# Designing a minibinder for Rpo4

The target is DNA-directed RNA polymerase subunit Rpo4, from Thermoprotei.

Target sequence: MELLSYKHLTYSEVVEILKKFMESEEEFSHMVSRVYEYASKMVKCVSGGEVVKELVSKLGLKEVTAVMLVNNCPSSIDEVRALLNFESRTFETEELNEVLEILNSCCRH

Starting binder: QKLFQMFFKFLNELFEEIKGDEEAMMALMNFLVHLLIVIQNGGDKKDVKEAQKSFEQLEKKVSGKVSKKNQKQFKKLKKELKKLAN

All structures and binding outcomes here come from computational prediction, not measurement.

## Glu16→Asp

Problem. The binder's Glu16, in helix 1, lies against target Arg34 and forms a salt bridge with it. How does Glu16→Asp rate as a change to predicted binding?

Solution. Neutral, most likely. The shorter Asp gives up the packing but keeps the salt bridge. The starting design remains the running best.

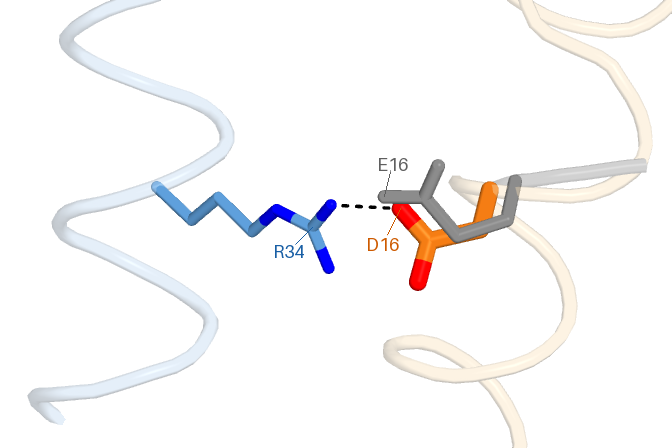
Glu16→Asp beside target Arg34, with the old side chain gray, the new one orange and the target blue. In every panel, a dashed line is a polar contact in that particular model; the text counts only contacts that most of the models share.

## Glu22→Leu and Asn30→Leu

Problem. In binder helix 2, Glu22 hydrogen-bonds to target Tyr11, and Asn30 to the backbone of target Lys7. I need a binder at least as good as the running best. Does the candidate with Leu at both positions clear that bar?

Solution. Yes, it is predicted to match it, though it does not replace it. Both hydrogen bonds go, as does binder Met26's contact with target Met68. Leu30 settles against target Tyr6 and Leu9, perhaps compensating.

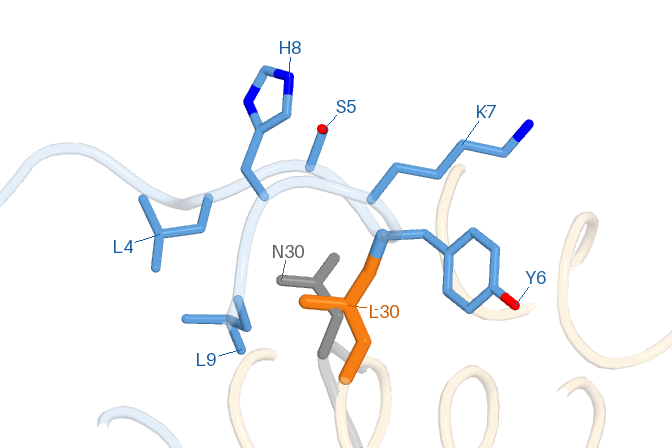
Asn30→Leu beside target residues Leu4 through Leu9.

## Met29→Tyr and Asn30→Tyr

Problem. Binder Met29, in helix 2, nestles among target Tyr11, Val14, Val35 and Tyr38, while Asn30 bonds to the target's Lys7 backbone. Does changing both to Tyr raise predicted binding?

Solution. It doesn't; it lowers it. Tyr29 keeps target Val35 but shifts toward Ala39 and Met42, and Tyr30 bonds to the target's Tyr6 backbone. Binder Glu22 loses target Tyr11. A rigid ring may fit poorly where flexible Met sat, but either change could be responsible.

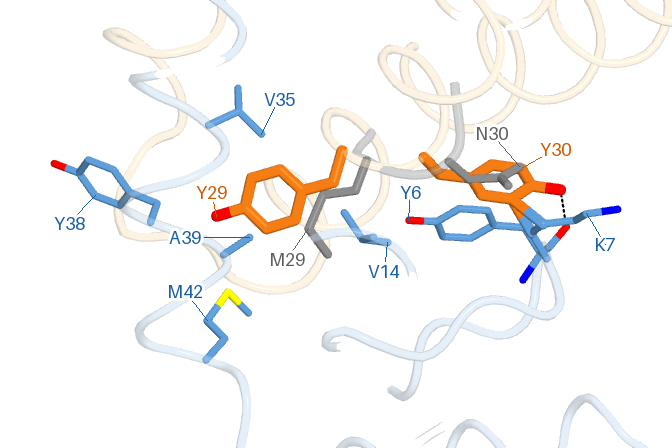
Met29→Tyr and Asn30→Tyr with target Tyr6, Lys7, Val35, Ala39 and Met42.

## Lys60→Gln

Problem. Binder Lys60, in helix 3, has no lasting contact with the target. How would you rate Lys60→Gln for predicted binding?

Solution. Probably neutral. Gln makes no lasting contact either, so this charge seems unimportant. The running best stands.

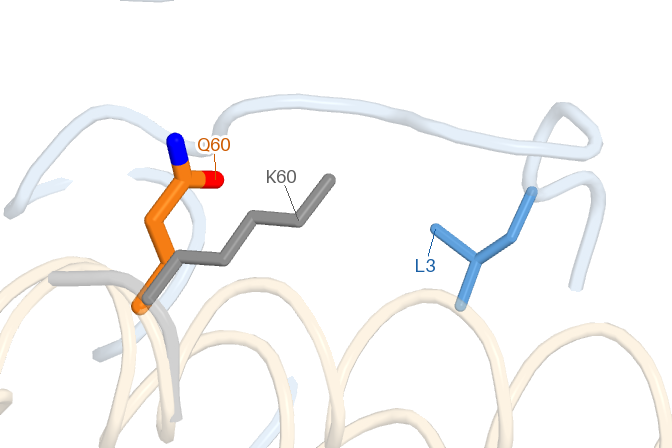
Lys60→Gln with target Leu3.

## Glu23→Met and His34→Tyr

Problem. In binder helix 2, Glu23 has no stable target contact and His34 only grazes target Lys7. Is a candidate with Glu23→Met and His34→Tyr at least as good as the running best?

Solution. Yes, it is predicted to surpass it, and both changes carry forward. Met23 rests on target Met68. Tyr34 lies against target Ser5 and Tyr6 and hydrogen-bonds to the backbone of Ser5 and Lys7. Binder Ile37 and Ser54 also gain contacts with this N-terminal loop. Securing the loop plausibly helps, though this candidate cannot separate the two changes.

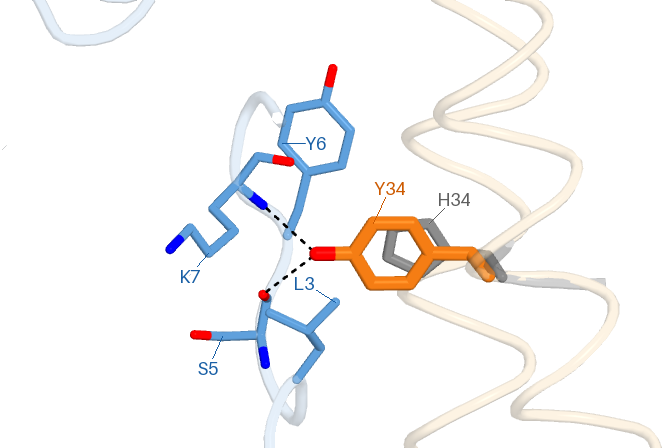
His34→Tyr with target Leu3, Ser5, Tyr6 and Lys7.

## Gln57→Asn

Problem. Binder Gln57, in helix 3, now only brushes target Tyr6. Does Gln57→Asn raise predicted binding?

Solution. It does, and this candidate becomes the running best. Asn57 hydrogen-bonds to target Tyr6, and binder Asn41 gains a bond to the target's Met1 backbone, although binder Asn30 loses target Leu9. The shorter amide may be better placed to meet the loop.

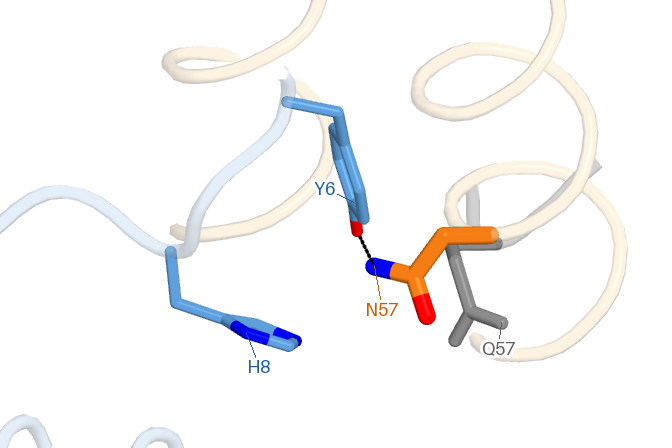
Gln57→Asn with target Tyr6 and His8.

## Phe15→Tyr and Asn30→Ser

Problem. Binder Phe15, in helix 1, covers target Met31, Arg34, Val35 and Tyr38, and Asn30 bonds to the target's Lys7 backbone. How do Phe15→Tyr and Asn30→Ser rate together?

Solution. Predicted binding is about the same, so neither is kept. Tyr15 retains only target Met31 and Arg34, and Ser30 skims target Lys7 and Leu9. As with Leu30, the Asn30 hydrogen bond appears dispensable.

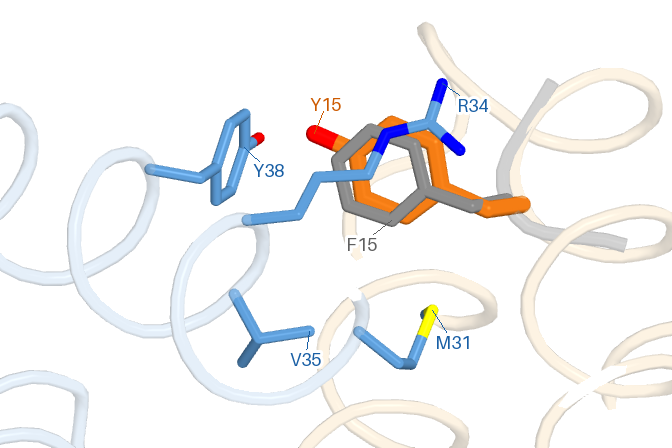
Phe15→Tyr with target Met31, Arg34, Val35 and Tyr38.

## Gln52→Leu

Problem. Binder Gln52, in helix 3, does not engage the target. Does the Gln52→Leu candidate at least equal the running best?

Solution. Yes, it is predicted to match it, without displacing it. Leu also finds no partner, so its hydrophobic surface presumably goes unused.

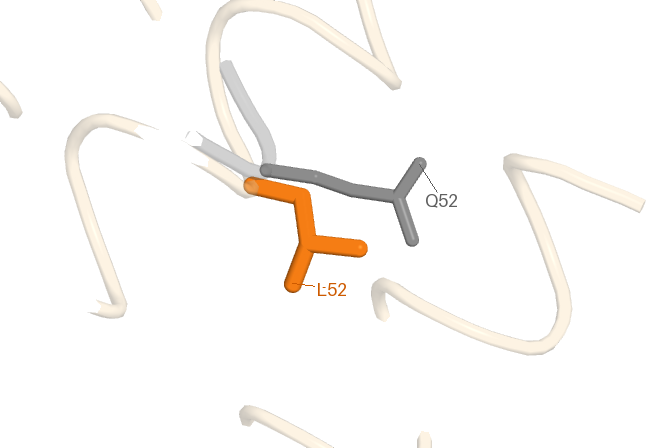
Gln52→Leu, with no target residue near enough to draw.

## Glu22→Asp and Leu32→Val

Problem. In binder helix 2, Glu22 now hydrogen-bonds to target Tyr11 and Asn72, and Leu32 sits against target Leu18, Met31 and Val35. Does shortening them to Asp22 and Val32 raise predicted binding?

Solution. It doesn't; it lowers it. Asp22 loses both bonds, and Val32 reaches only target Val35. Since the earlier Leu22 candidate held level, an underfilled hydrophobic patch at position 32 is the likelier cause, though neither change is isolated.

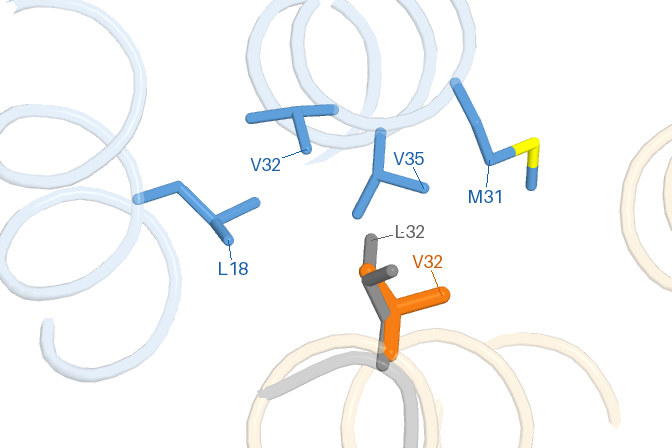
Leu32→Val with target Leu18, Met31, Val32 and Val35.

## Lys49→Arg

Problem. Binder Lys49, in helix 3, has no regular partner on the target. How does Lys49→Arg rate for predicted binding?

Solution. Neutral, most likely. Arg keeps the charge and likewise stays clear of the target. The running best is unchanged.

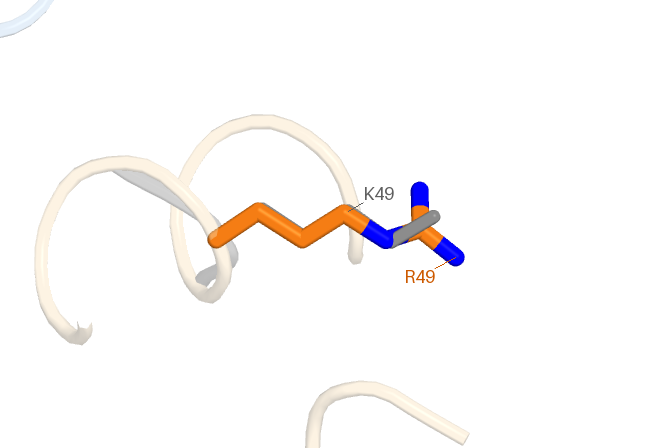
Lys49→Arg, with no target residue in drawing range.

## Tyr34→His

Problem. Binder Tyr34 lies along target Leu4, Ser5 and Tyr6 and bonds to the backbone of Ser5 and Lys7. Does returning it to His give a binder at least as good as the running best?

Solution. No, it is predicted to fall short. His34 only brushes target Leu4 and Tyr6, and binder Asn41 and Lys53 lose their loop contacts. This lone reversal shows that Tyr34 contributes in the model, probably because His cannot reach the same backbone groups.

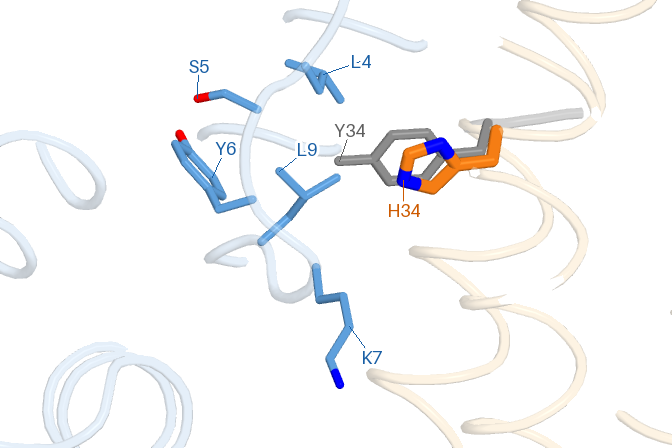
Tyr34→His with target Leu4, Ser5, Tyr6, Lys7 and Leu9.

## Tyr34→Leu and Leu36→Tyr

Problem. Binder Tyr34 holds the target's N-terminal loop, while Leu36, also in helix 2, fits against target Phe21, Phe28 and Val32. Do Tyr34→Leu and Leu36→Tyr raise predicted binding?

Solution. They don't; they lower it sharply. Leu34 makes no lasting contact, Tyr36 loses target Phe28, and binder Gln40 and Asn41 release the target's Met1 backbone. Leu has no side-chain group for hydrogen bonding, and Tyr may be too bulky at 36, so both could contribute.

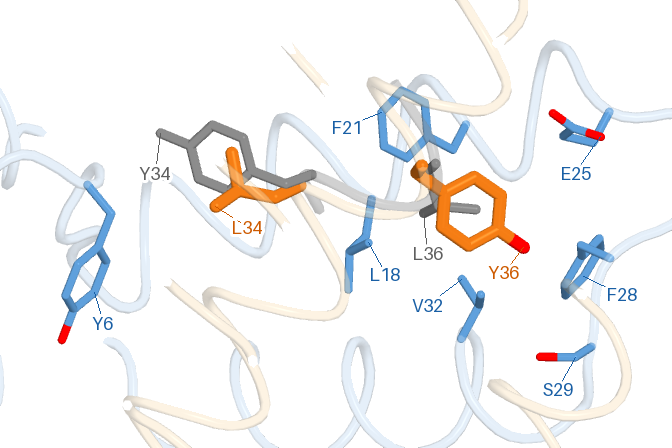
Leu36→Tyr and Tyr34→Leu with target Tyr6, Phe21, Phe28 and Val32.

## Leu11→Trp and Leu36→Tyr

Problem. Binder Leu11, in helix 1, touches target Met31, and Leu36 meets target Phe21, Phe28 and Val32. How does Leu11→Trp with Leu36→Tyr rate for predicted binding?

Solution. Very harmful, most likely. Trp11 moves to target Arg34 and Val35, and Tyr36 keeps only target Phe21. Binder Asn12 and Phe15 lose target Met31, suggesting that helix 1 shifts. Tyr36 is common to both large drops, which makes it a suspect, but it is never tested alone.

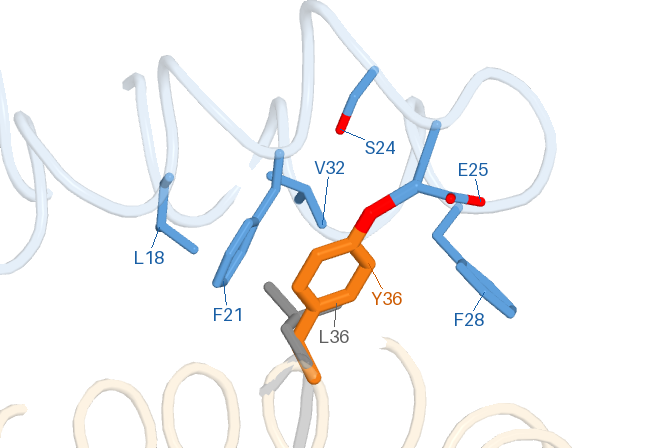
Leu36→Tyr with target Leu18, Phe21, Phe28 and Val32.

## Leu32→Glu and Glu50→Gln

Problem. Binder Leu32 contacts target Leu18, Met31 and Val35. Glu50, in binder helix 3, rests on target Ser5 and bonds to the Tyr6 backbone. Does a candidate with Leu32→Glu and Glu50→Gln at least match the running best?

Solution. No, its predicted binding is weaker. Glu32 sits against target Val32 and Val35, where burying a charge is probably costly. Gln50 loses the backbone bond, so the blame may be shared.

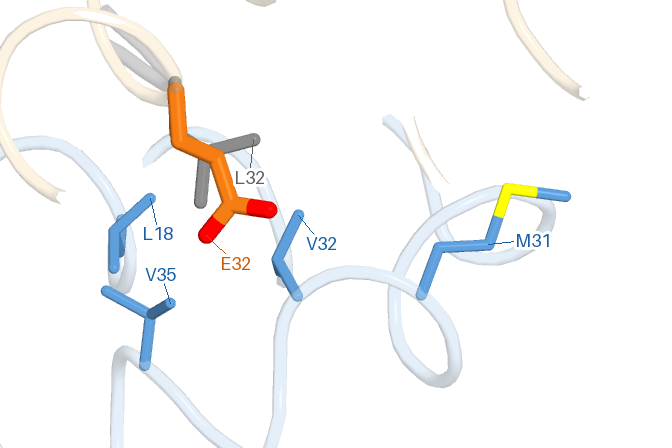
Leu32→Glu with target Leu18, Met31, Val32 and Val35.

## Glu22→Asp and Tyr34→Gln

Problem. Binder Glu22 bonds to target Tyr11 and Asn72, and Tyr34 to the backbone of target Ser5 and Lys7. Do Glu22→Asp and Tyr34→Gln raise predicted binding?

Solution. They don't; it falls steeply. All of those bonds disappear, Gln34 only skims target Tyr6, and binder Met29 and Ile37 shed contacts too. Polarity alone seems unable to replace the Tyr ring, though Asp22 may add to the loss.

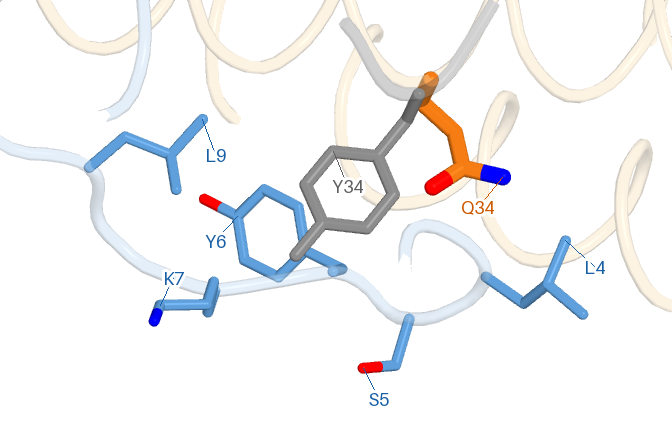
Tyr34→Gln with target Leu4, Ser5, Tyr6, Lys7 and Leu9.

## Lys53→Leu

Problem. Binder Lys53, in helix 3, leans on target Tyr6. How would you rate Lys53→Leu for predicted binding?

Solution. Harmful, most likely. Leu53 has no stable contact, and binder Tyr34 slips off target Leu4 and Ser5. The long Lys side chain may reach the ring and steady the loop where branched Leu cannot.

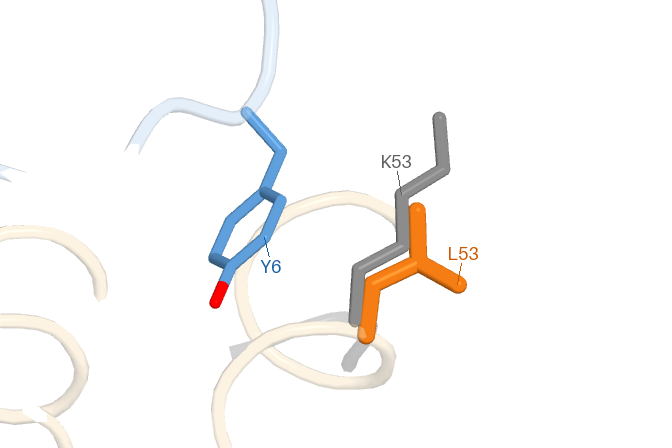
Lys53→Leu with target Tyr6.

## Asn12→Glu

Problem. Binder Asn12, in helix 1, touches target Met31 and hydrogen-bonds to target Arg34, including its backbone. Is the Asn12→Glu candidate at least as good as the running best?

Solution. Yes, it is predicted to surpass it and becomes the running best. Glu12 keeps target Met31 but loses the hydrogen bonds, so the contacts do not explain the gain. Extra negative charge near target Arg34 may help, although Glu12 forms no salt bridge here.

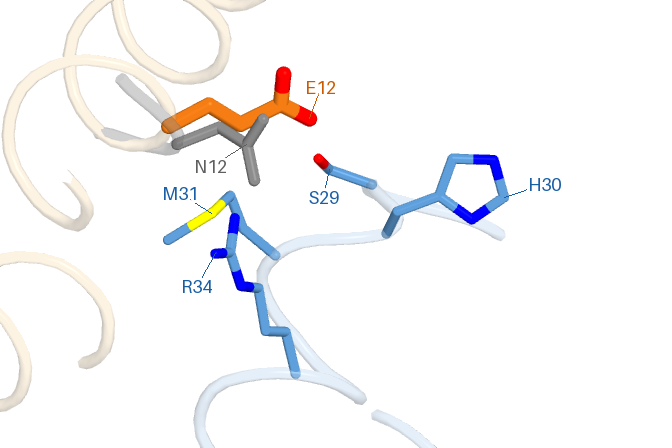
Asn12→Glu with target Ser29, His30, Met31 and Arg34.

## Glu16→Phe

Problem. Binder Glu16 forms a salt bridge with target Arg34. Does Glu16→Phe raise predicted binding?

Solution. It doesn't; binding is flat in the model, and the running best stays. Phe16 lies against target Arg34 while binder Glu12 takes over the salt bridge, which may be why Glu16 can be spared.

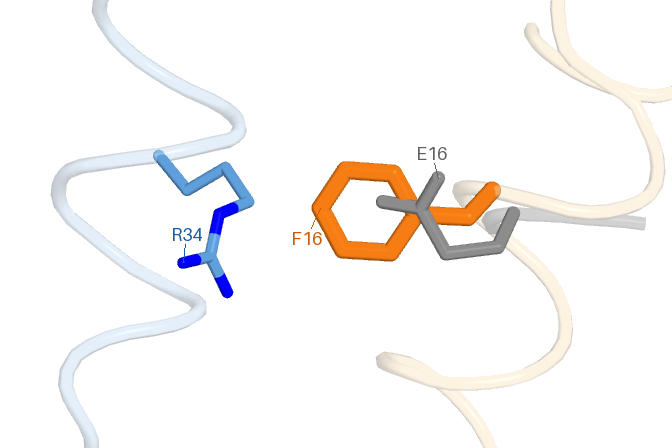
Glu16→Phe with target Arg34.

## Tyr34→Arg

Problem. Binder Tyr34 rests along target Leu4 to Tyr6 and bonds to the loop's backbone. How does Tyr34→Arg rate for predicted binding?

Solution. Probably harmful, so Tyr stays. The new Arg only grazes target Leu4 and Ser5, and binder Glu22 and Met26 lose target Tyr11. Length without the rigid ring and its hydroxyl appears insufficient.

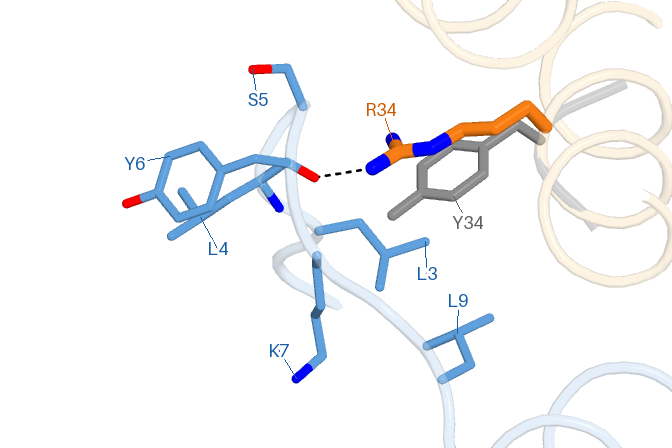
Tyr34→Arg with target Leu3 through Lys7 and Leu9.

## The final design

The best design carries Asn12→Glu, Glu23→Met, His34→Tyr and Gln57→Asn. It is predicted to bind far better than the start, with a confidently modelled interface.

Final binder: QKLFQMFFKFLEELFEEIKGDEMAMMALMNFLVYLLIVIQNGGDKKDVKEAQKSFENLEKKVSGKVSKKNQKQFKKLKKELKKLAN

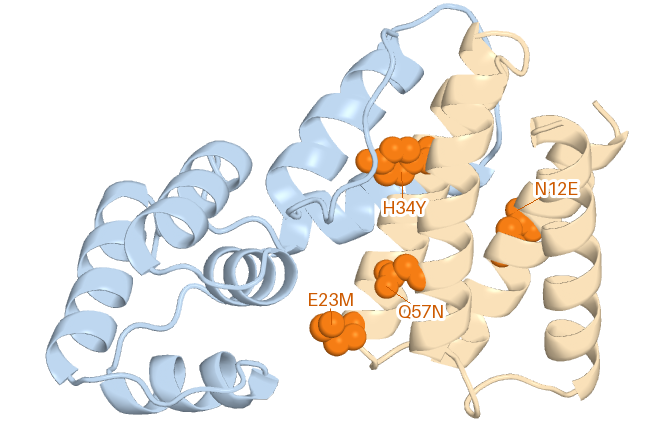
The final complex, with the target pale blue, the binder pale orange and the changed side chains as orange spheres.

## What the predictions favor

The predictions favor a hydrophobic helix 2 against the target's helices. Binder Met29 sits among target Tyr11, Val14, Val35 and Tyr38, Leu32 meets Leu18 and Val35, and Leu36 meets Phe21, Phe28 and Val32. Candidates with Tyr at 29 or 36, or Val or Glu at 32, fare worse, always alongside a second change. Binder Met23 adds contact with target Met68, though its own contribution is untested.

They also favor a grip on the target's N-terminal loop, chiefly through binder Tyr34, which combines ring packing with backbone hydrogen bonds. Every candidate with His, Arg, Leu or Gln in its place falls behind. Around target Tyr6, the binder does better with Lys than Leu at 53 and with Asn than Gln at 57, although Asn57's hydrogen bond does not persist in the final model.

In binder helix 1, the predictions favor Glu12 near target Arg34, with an aromatic residue at 15 against target Met31. Positions 16 and 30 tolerate some variety, and the changes tried at 49, 52 and 60 bring no predicted gain. The main things to avoid are replacing Tyr34, shortening Lys53, and putting charge or ill-fitting side chains into the hydrophobic face of helix 2.